Substitutions in a Nanobody Against a HEPN Domain-Containing Protein

The target was a HEPN domain-containing protein from Pseudonocardia.

Target sequence: MRAHEEKRDRERRETRERIEAGAKALRKLGSARQFADNYREAYMLFCVAAVFDTLAGHTERVPSVMVSDALRACQYLLEPLPGDRRREAGRPAGVRPLDQS

Starting nanobody, numbered sequentially along its chain: QVQLQESGGGLVQAGGSLRLSCAASGNISSDSIMGWYRQAPGKERELVASIIDDDNIYYADSVKGRFTISRDNAKNTVYLQMNSLKPEDTAVYYCAALPDVGAPPRYYFPDLEQYWGQGTQVTVSS

All structures and effects on binding were computational predictions, not measurements.

The first variant combined Ala96Leu, Leu98Val and Leu112Ile in the binder's CDR3. Ala96 had rested on target Phe35, Leu98 had covered target Ser31, Gln34 and Phe35, and Leu112 had grazed Gln34. Binding was expected to decrease relative to the starting design, which remained the incumbent. No reliable binding pose emerged. The fit around Phe35 may have been sensitive to side-chain shape, but no single substitution could be blamed.

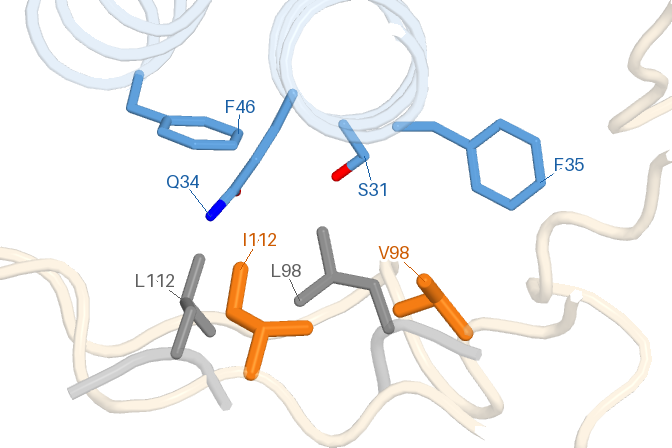
Leu98Val and Leu112Ile near target Ser31, Gln34, Phe35 and Phe46, with old side chains gray, new ones orange and target residues blue. In every panel, a dashed line is a polar contact in that particular model; the discussion ignores those that don't recur across predictions.

Arg106Lys changed a CDR3 arginine that had hydrogen-bonded to target Thr54. Taken on its own, it appeared neutral for predicted binding and was not kept. Lys106 found no lasting partner, and the pose shifted, suggesting that the hydrogen bond had contributed little.

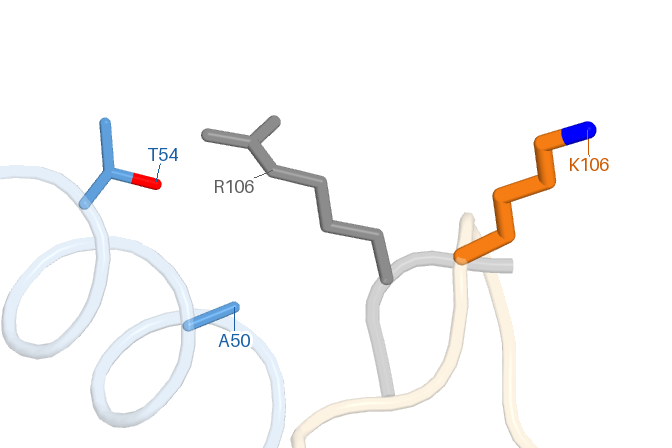
Arg106Lys beside target Ala50 and Thr54.

The next variant joined Asp31Thr in CDR1 with Ile52Tyr and Asp53Pro in CDR2. Binder Asp31 and Asp53 had formed salt bridges with target Lys24 and Lys28, respectively, and Ile52 had leaned on Lys28. Predicted binding was about the same, and the incumbent stayed. The salt bridges vanished, but in a shifted pose Tyr52 met target Ala32, binder Val101 met target Ser31, and binder Gly102 and Ala103 made backbone hydrogen bonds to target Arg27. These gains may have offset the lost charge pairing.

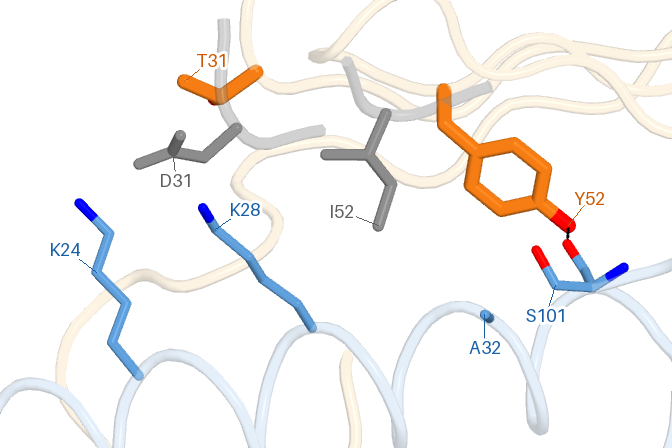
Ile52Tyr and Asp31Thr with target Lys24, Lys28 and Ala32.

Ser50Ala removed the hydroxyl from a CDR2 residue that had lain against target Phe35. The model indicated impaired binding, and serine was retained. The variant could not be placed with confidence, so its contacts offered no explanation. Since alanine is also small, compactness alone was evidently not enough at this position.

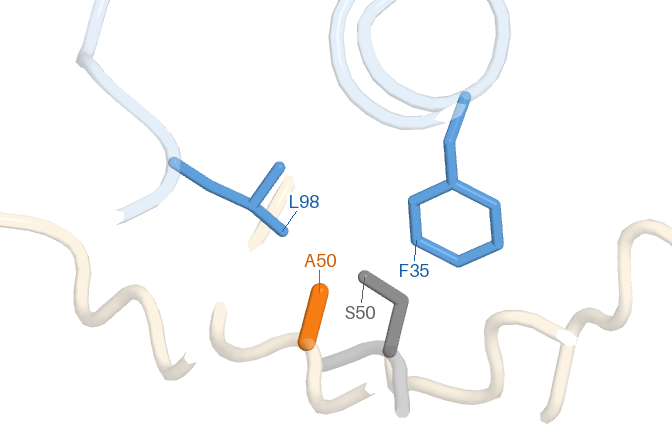
Ser50Ala with target Phe35 and Leu98.

Ile33Val shortened a CDR1 side chain that had touched target Ser31, Ala32 and Phe35. Modelled in complex with the target, the variant was seemingly a stronger binder, and it became the incumbent. Val33 kept Ser31 and Phe35 but released Ala32, while binder Pro104 gained contact with target Arg27. Valine is branched like isoleucine but has one carbon fewer, which may have let the binder settle more comfortably against the target helix.

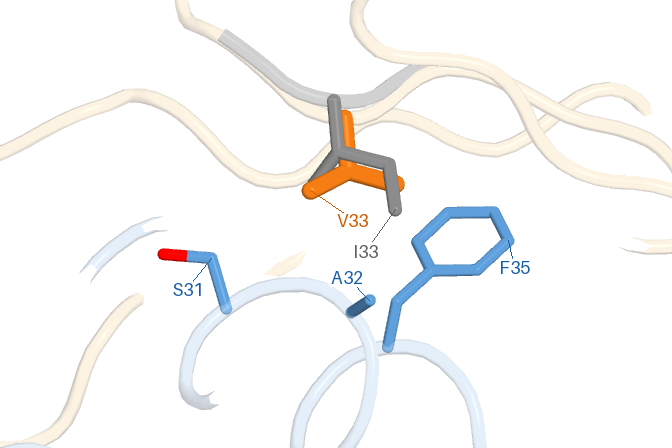
Ile33Val beside target Ser31, Ala32 and Phe35.

Ile52Val applied the same shortening to the CDR2 residue lying along target Lys28. Binding was expected to fall below that of the incumbent, so isoleucine stayed. Val52 still touched Lys28, and binder Val33 now reached target Ala32. The contacts did not clearly explain the decline, although valine may have covered less of the lysine's hydrocarbon stem.

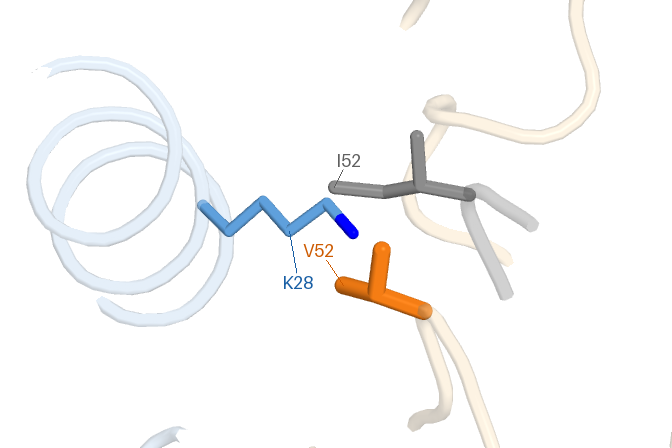
Ile52Val beside target Lys28.

Val33Leu and Gly35Trp in CDR1 were then combined with Ala97Trp in CDR3. Val33 had contacted target Ser31 and Phe35, whereas binder Gly35 and Ala97 had only brushed that phenylalanine. Together, the substitutions appeared to disfavor binding in the model and were dropped. The binder adopted a different pose: Leu33 met target Ser31 and Phe46, Trp35 lay against target Gln34 and Phe46 and hydrogen-bonded to Gln34, and Trp97 had no consistent partner. The added bulk probably left too little room for Phe35.

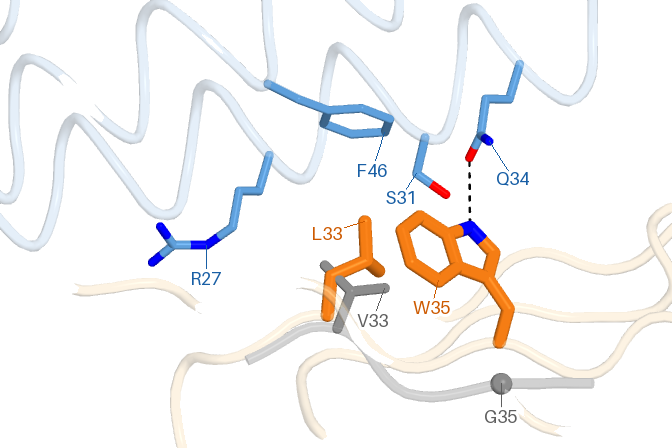
Val33Leu and Gly35Trp with target Arg27, Ser31, Gln34 and Phe46, the old binder laid onto the new pose.

Another variant carried Pro104Met, Pro105Tyr and Gln114Lys, all in CDR3. Pro104 had touched target Arg27 and Phe46, Pro105 had lacked a regular partner, and Gln114 had rested on target Phe35. Predicted binding was stronger, and this variant became the incumbent. The pose shifted and Met104 held no stable contact, but Tyr105 spread over target Arg27, Phe46, Ala49 and Ala50, hydrogen-bonding to the Ala50 backbone and to target Asp53. Lys114 stayed against Phe35, hydrogen-bonded to its backbone and formed a salt bridge with target Asp37, which also gained a hydrogen bond from binder Tyr37. Both new side chains, tyrosine and lysine, pair a nonpolar body with a polar tip, which plausibly suited this mixed surface, though their contributions were not separated.

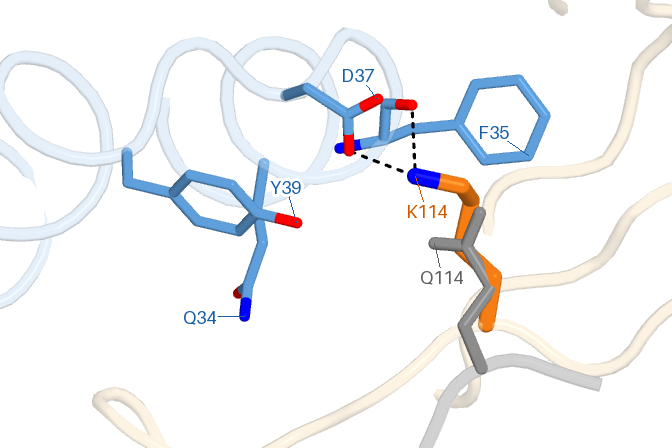
Gln114Lys with target Gln34, Phe35, Asp37 and Tyr39.

Gly35Pro was next paired with Ser50Ala. Binder Gly35 had skimmed target Phe35, and Ser50 had sat against it. The computed verdict on binding was strongly unfavorable, and the incumbent stood. No dependable pose was found. Proline restricts the backbone and may have distorted the strand beside Phe35, but Ser50Ala had already been unfavorable alone.

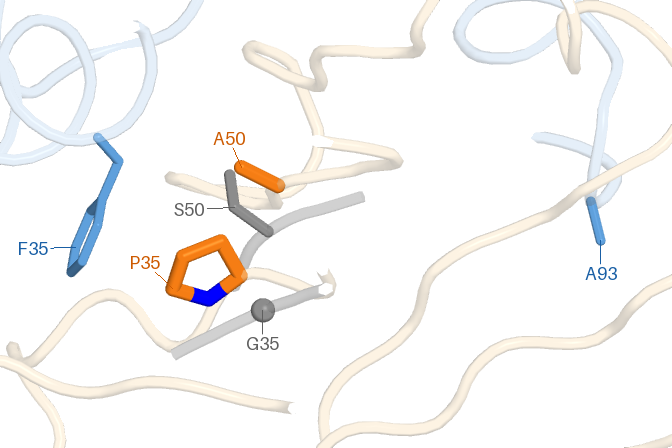
Ser50Ala and Gly35Pro with target Phe35 and Ala93.

Gly35Asp, Asp53Gly and Tyr105Phe altered all three CDRs. Gly35 had bordered target Phe35, binder Asp53 had paired with target Lys28, and Tyr105 had covered the target patch around Phe46, with hydrogen bonds to target Ala50 and Asp53. As modelled, the variant seemed a far weaker binder and was discarded. It had no trustworthy pose to inspect. A charge beside the Phe35 ring, the removal of a salt bridge and the missing tyrosine hydroxyl were all possible causes.

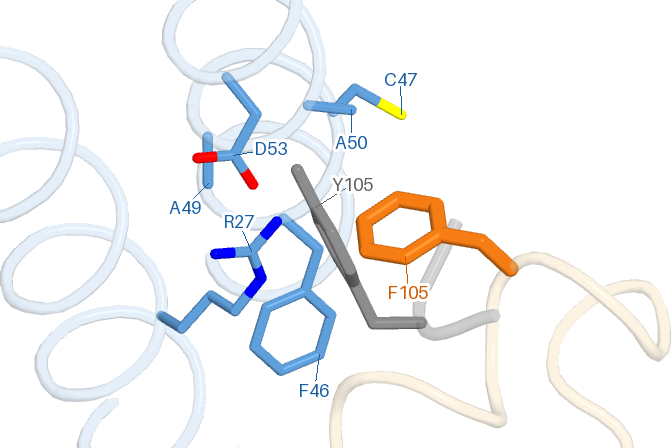
Tyr105Phe with target Arg27, Phe46, Ala49, Ala50 and Asp53.

Ala97Leu and Pro110Leu placed two leucines in CDR3. Ala97 had made only glancing contact with target Phe35, and Pro110 had formed a backbone hydrogen bond to target Tyr43. Binding was expected to increase, and both substitutions entered the incumbent. Leu97 remained at the fringe of Phe35, Leu110 packed against Tyr43, and binder Phe109 lost touch with target Cys47. Nonpolar contact with the tyrosine ring may have helped, although either leucine could also have acted through the shape of the loop.

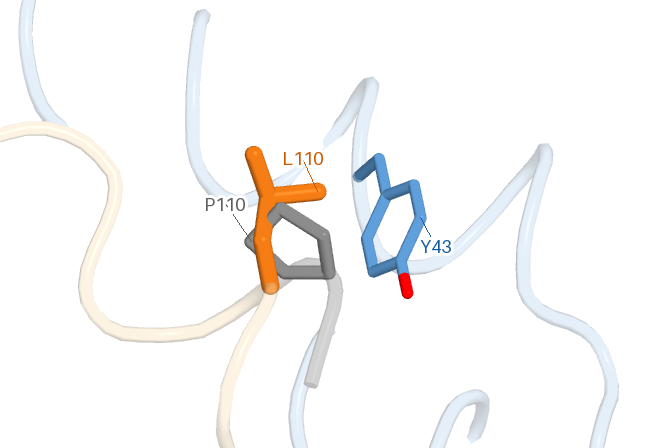
Pro110Leu beside target Tyr43.

The following variant combined Asp31Trp, Val33Ile and Ser50Gly. Binder Asp31 had by then formed salt bridges with target Lys24 and Lys28, Val33 had touched target Ser31 and Phe35, and Ser50 had also met Phe35. As a set, these appeared to disfavor predicted binding greatly, and none was kept. In a different pose, Trp31 had no settled contact, Ile33 retained only Phe35, and Gly50 scarcely reached it. Losing charge pairing while loosening the fit around the ring was a plausible reason.

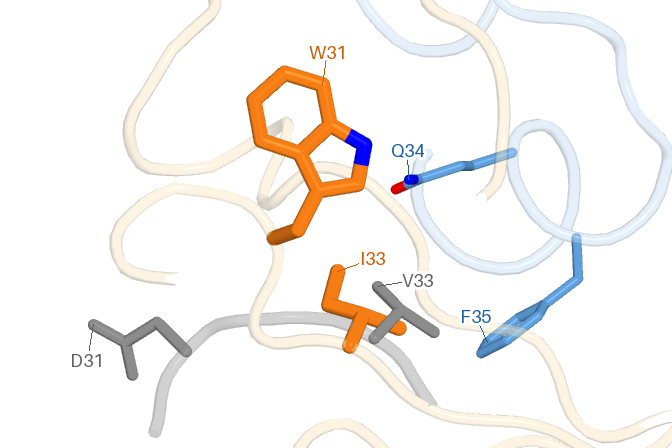
Val33Ile and Asp31Trp with target Gln34 and Phe35, the old binder laid onto the new pose.

Leu98Ala, Pro99Asp and Lys114Ile came together in CDR3. Leu98 had covered target Ser31, Gln34 and Phe35, Pro99 had made no persistent contact, and Lys114 had engaged target Phe35 and Asp37. Predicted binding was much weaker, leaving the incumbent in place. The model settled on no convincing pose. Alanine lacks leucine's reach and isoleucine cannot form a salt bridge, so either could have mattered, as could removing a proline from the loop.

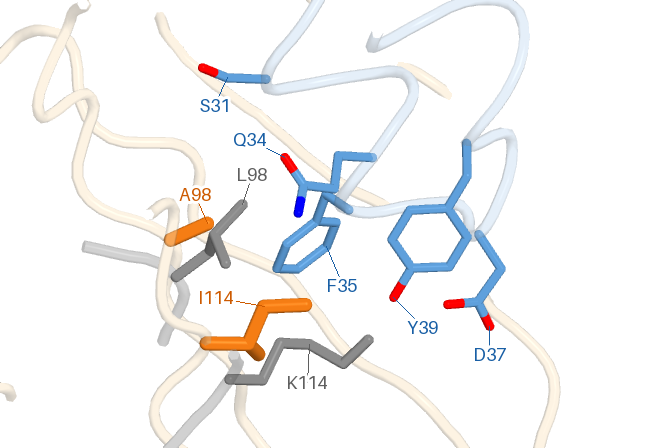
Lys114Ile and Leu98Ala with target Ser31, Gln34, Phe35 and Asp37.

Ile52Tyr returned, this time with Asp55Asn in CDR2. Ile52 had rested on target Lys28, while Asp55 had lacked a steady partner. The model pointed to impaired binding, and the pair was set aside. Tyr52 still lay on Lys28 and Asn55 grazed target Ala93, but binder Asp31 lost its salt bridges to target Lys24 and Lys28. The larger ring may have disturbed that pairing, here without the compensating CDR3 contacts seen in the earlier tyrosine variant.

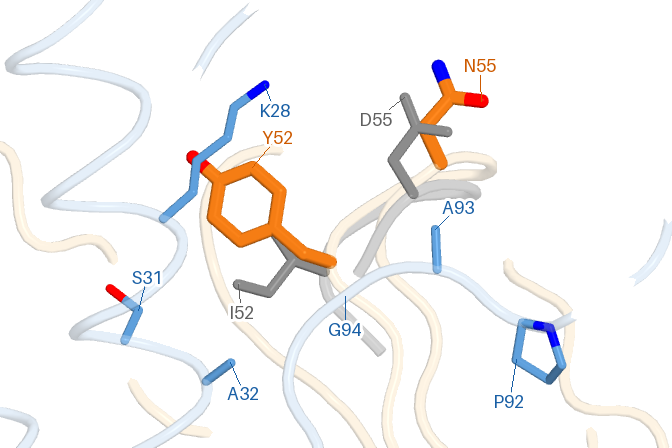
Ile52Tyr and Asp55Asn with target Lys28, Ser31, Ala32 and Ala93.

Ile52Asn put a polar amide in place of the binder's hydrocarbon contact with target Lys28. The computed verdict was unfavorable, and isoleucine again stayed. Asn52 only brushed target Lys28 and Ser31, and binder Asp31 lost its salt bridge to Lys28. Isoleucine may therefore have both covered the lysine's stem and helped position its charged tip.

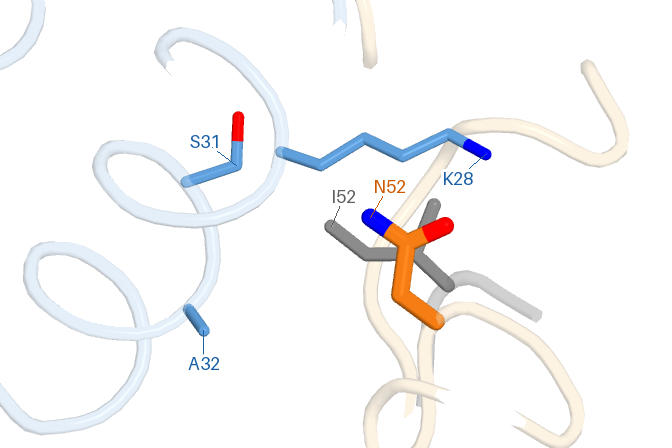
Ile52Asn with target Lys28, Ser31 and Ala32.

Phe109Gln replaced a CDR3 residue that had lain against target Tyr43 and Phe46 and made a backbone hydrogen bond to target Gln34. The modelled variant was seemingly no different as a binder, so the incumbent was retained. Gln109 gave up Tyr43 but kept the hydrogen bond and Phe46, which binder Leu110 now also touched. The ring was probably dispensable because the backbone bond did not require it and its neighbor shared the packing.

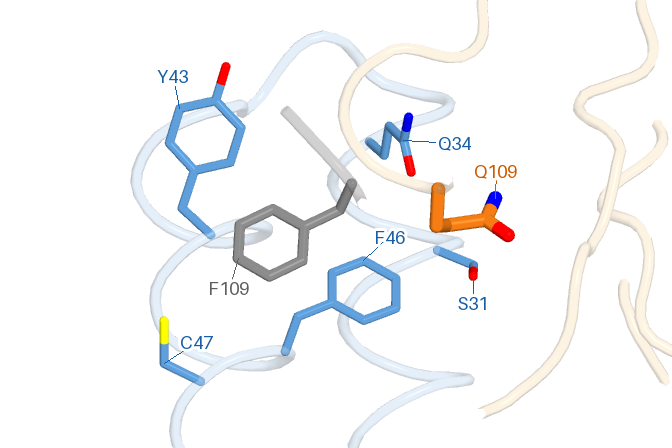
Phe109Gln with target Gln34, Tyr43 and Phe46.

The best design overall thus carried Ile33Val, Ala97Leu, Pro104Met, Pro105Tyr, Pro110Leu and Gln114Lys. It was predicted to bind far better than the starting nanobody, with a confidently modelled interface.

Final sequence: QVQLQESGGGLVQAGGSLRLSCAASGNISSDSVMGWYRQAPGKERELVASIIDDDNIYYADSVKGRFTISRDNAKNTVYLQMNSLKPEDTAVYYCALLPDVGAMYRYYFLDLEKYWGQGTQVTVSS

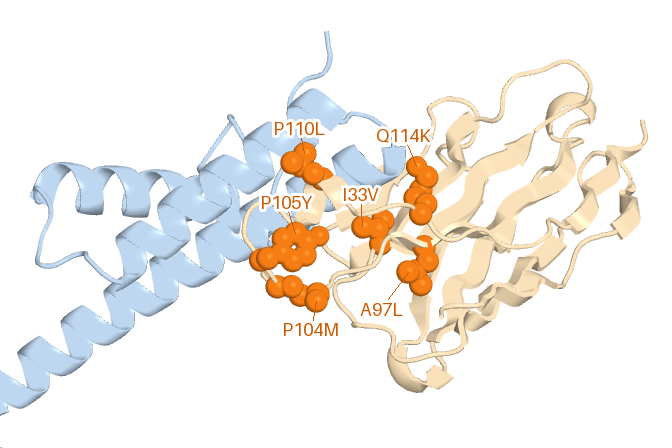
The final complex, with the target pale blue, the binder pale orange and side chains that differ from the start as orange spheres.

The predictions favored a binder that closely surrounded target Phe35. Binder Val33, Ser50 and Ala96 supplied compact side chains, and Tyr37, Leu47 and Leu98 supplied larger packing surfaces. Lys114 added a long, positively charged side chain that reached the Phe35 backbone and target Asp37. Single substitutions supported valine over isoleucine at position 33 and serine over alanine at position 50.

Beyond that center, the favored design met target Lys24 and Lys28 with acidic binder residues, Asp31 and Asp53, although one shifted pose did about as well without them. Isoleucine was preferred to valine or asparagine at binder position 52. Binder Phe109 and Leu110 covered the aromatic patch of target Tyr43 and Phe46, with glutamine tolerated at 109, and positions 109 and 112 held target Gln34 through backbone hydrogen bonds. Binder Tyr105 arrived in an improved variant but was not among the final interface contacts, so its role remained uncertain.

The predictions argued chiefly against crowding or hollowing out the space around target Phe35. Every variant that replaced binder Gly35, Ser50 or Leu98 fared worse, although only Ser50 was changed alone. They favored keeping glycine, serine and leucine there, with complementary charges and nonpolar packing at the edges of the site.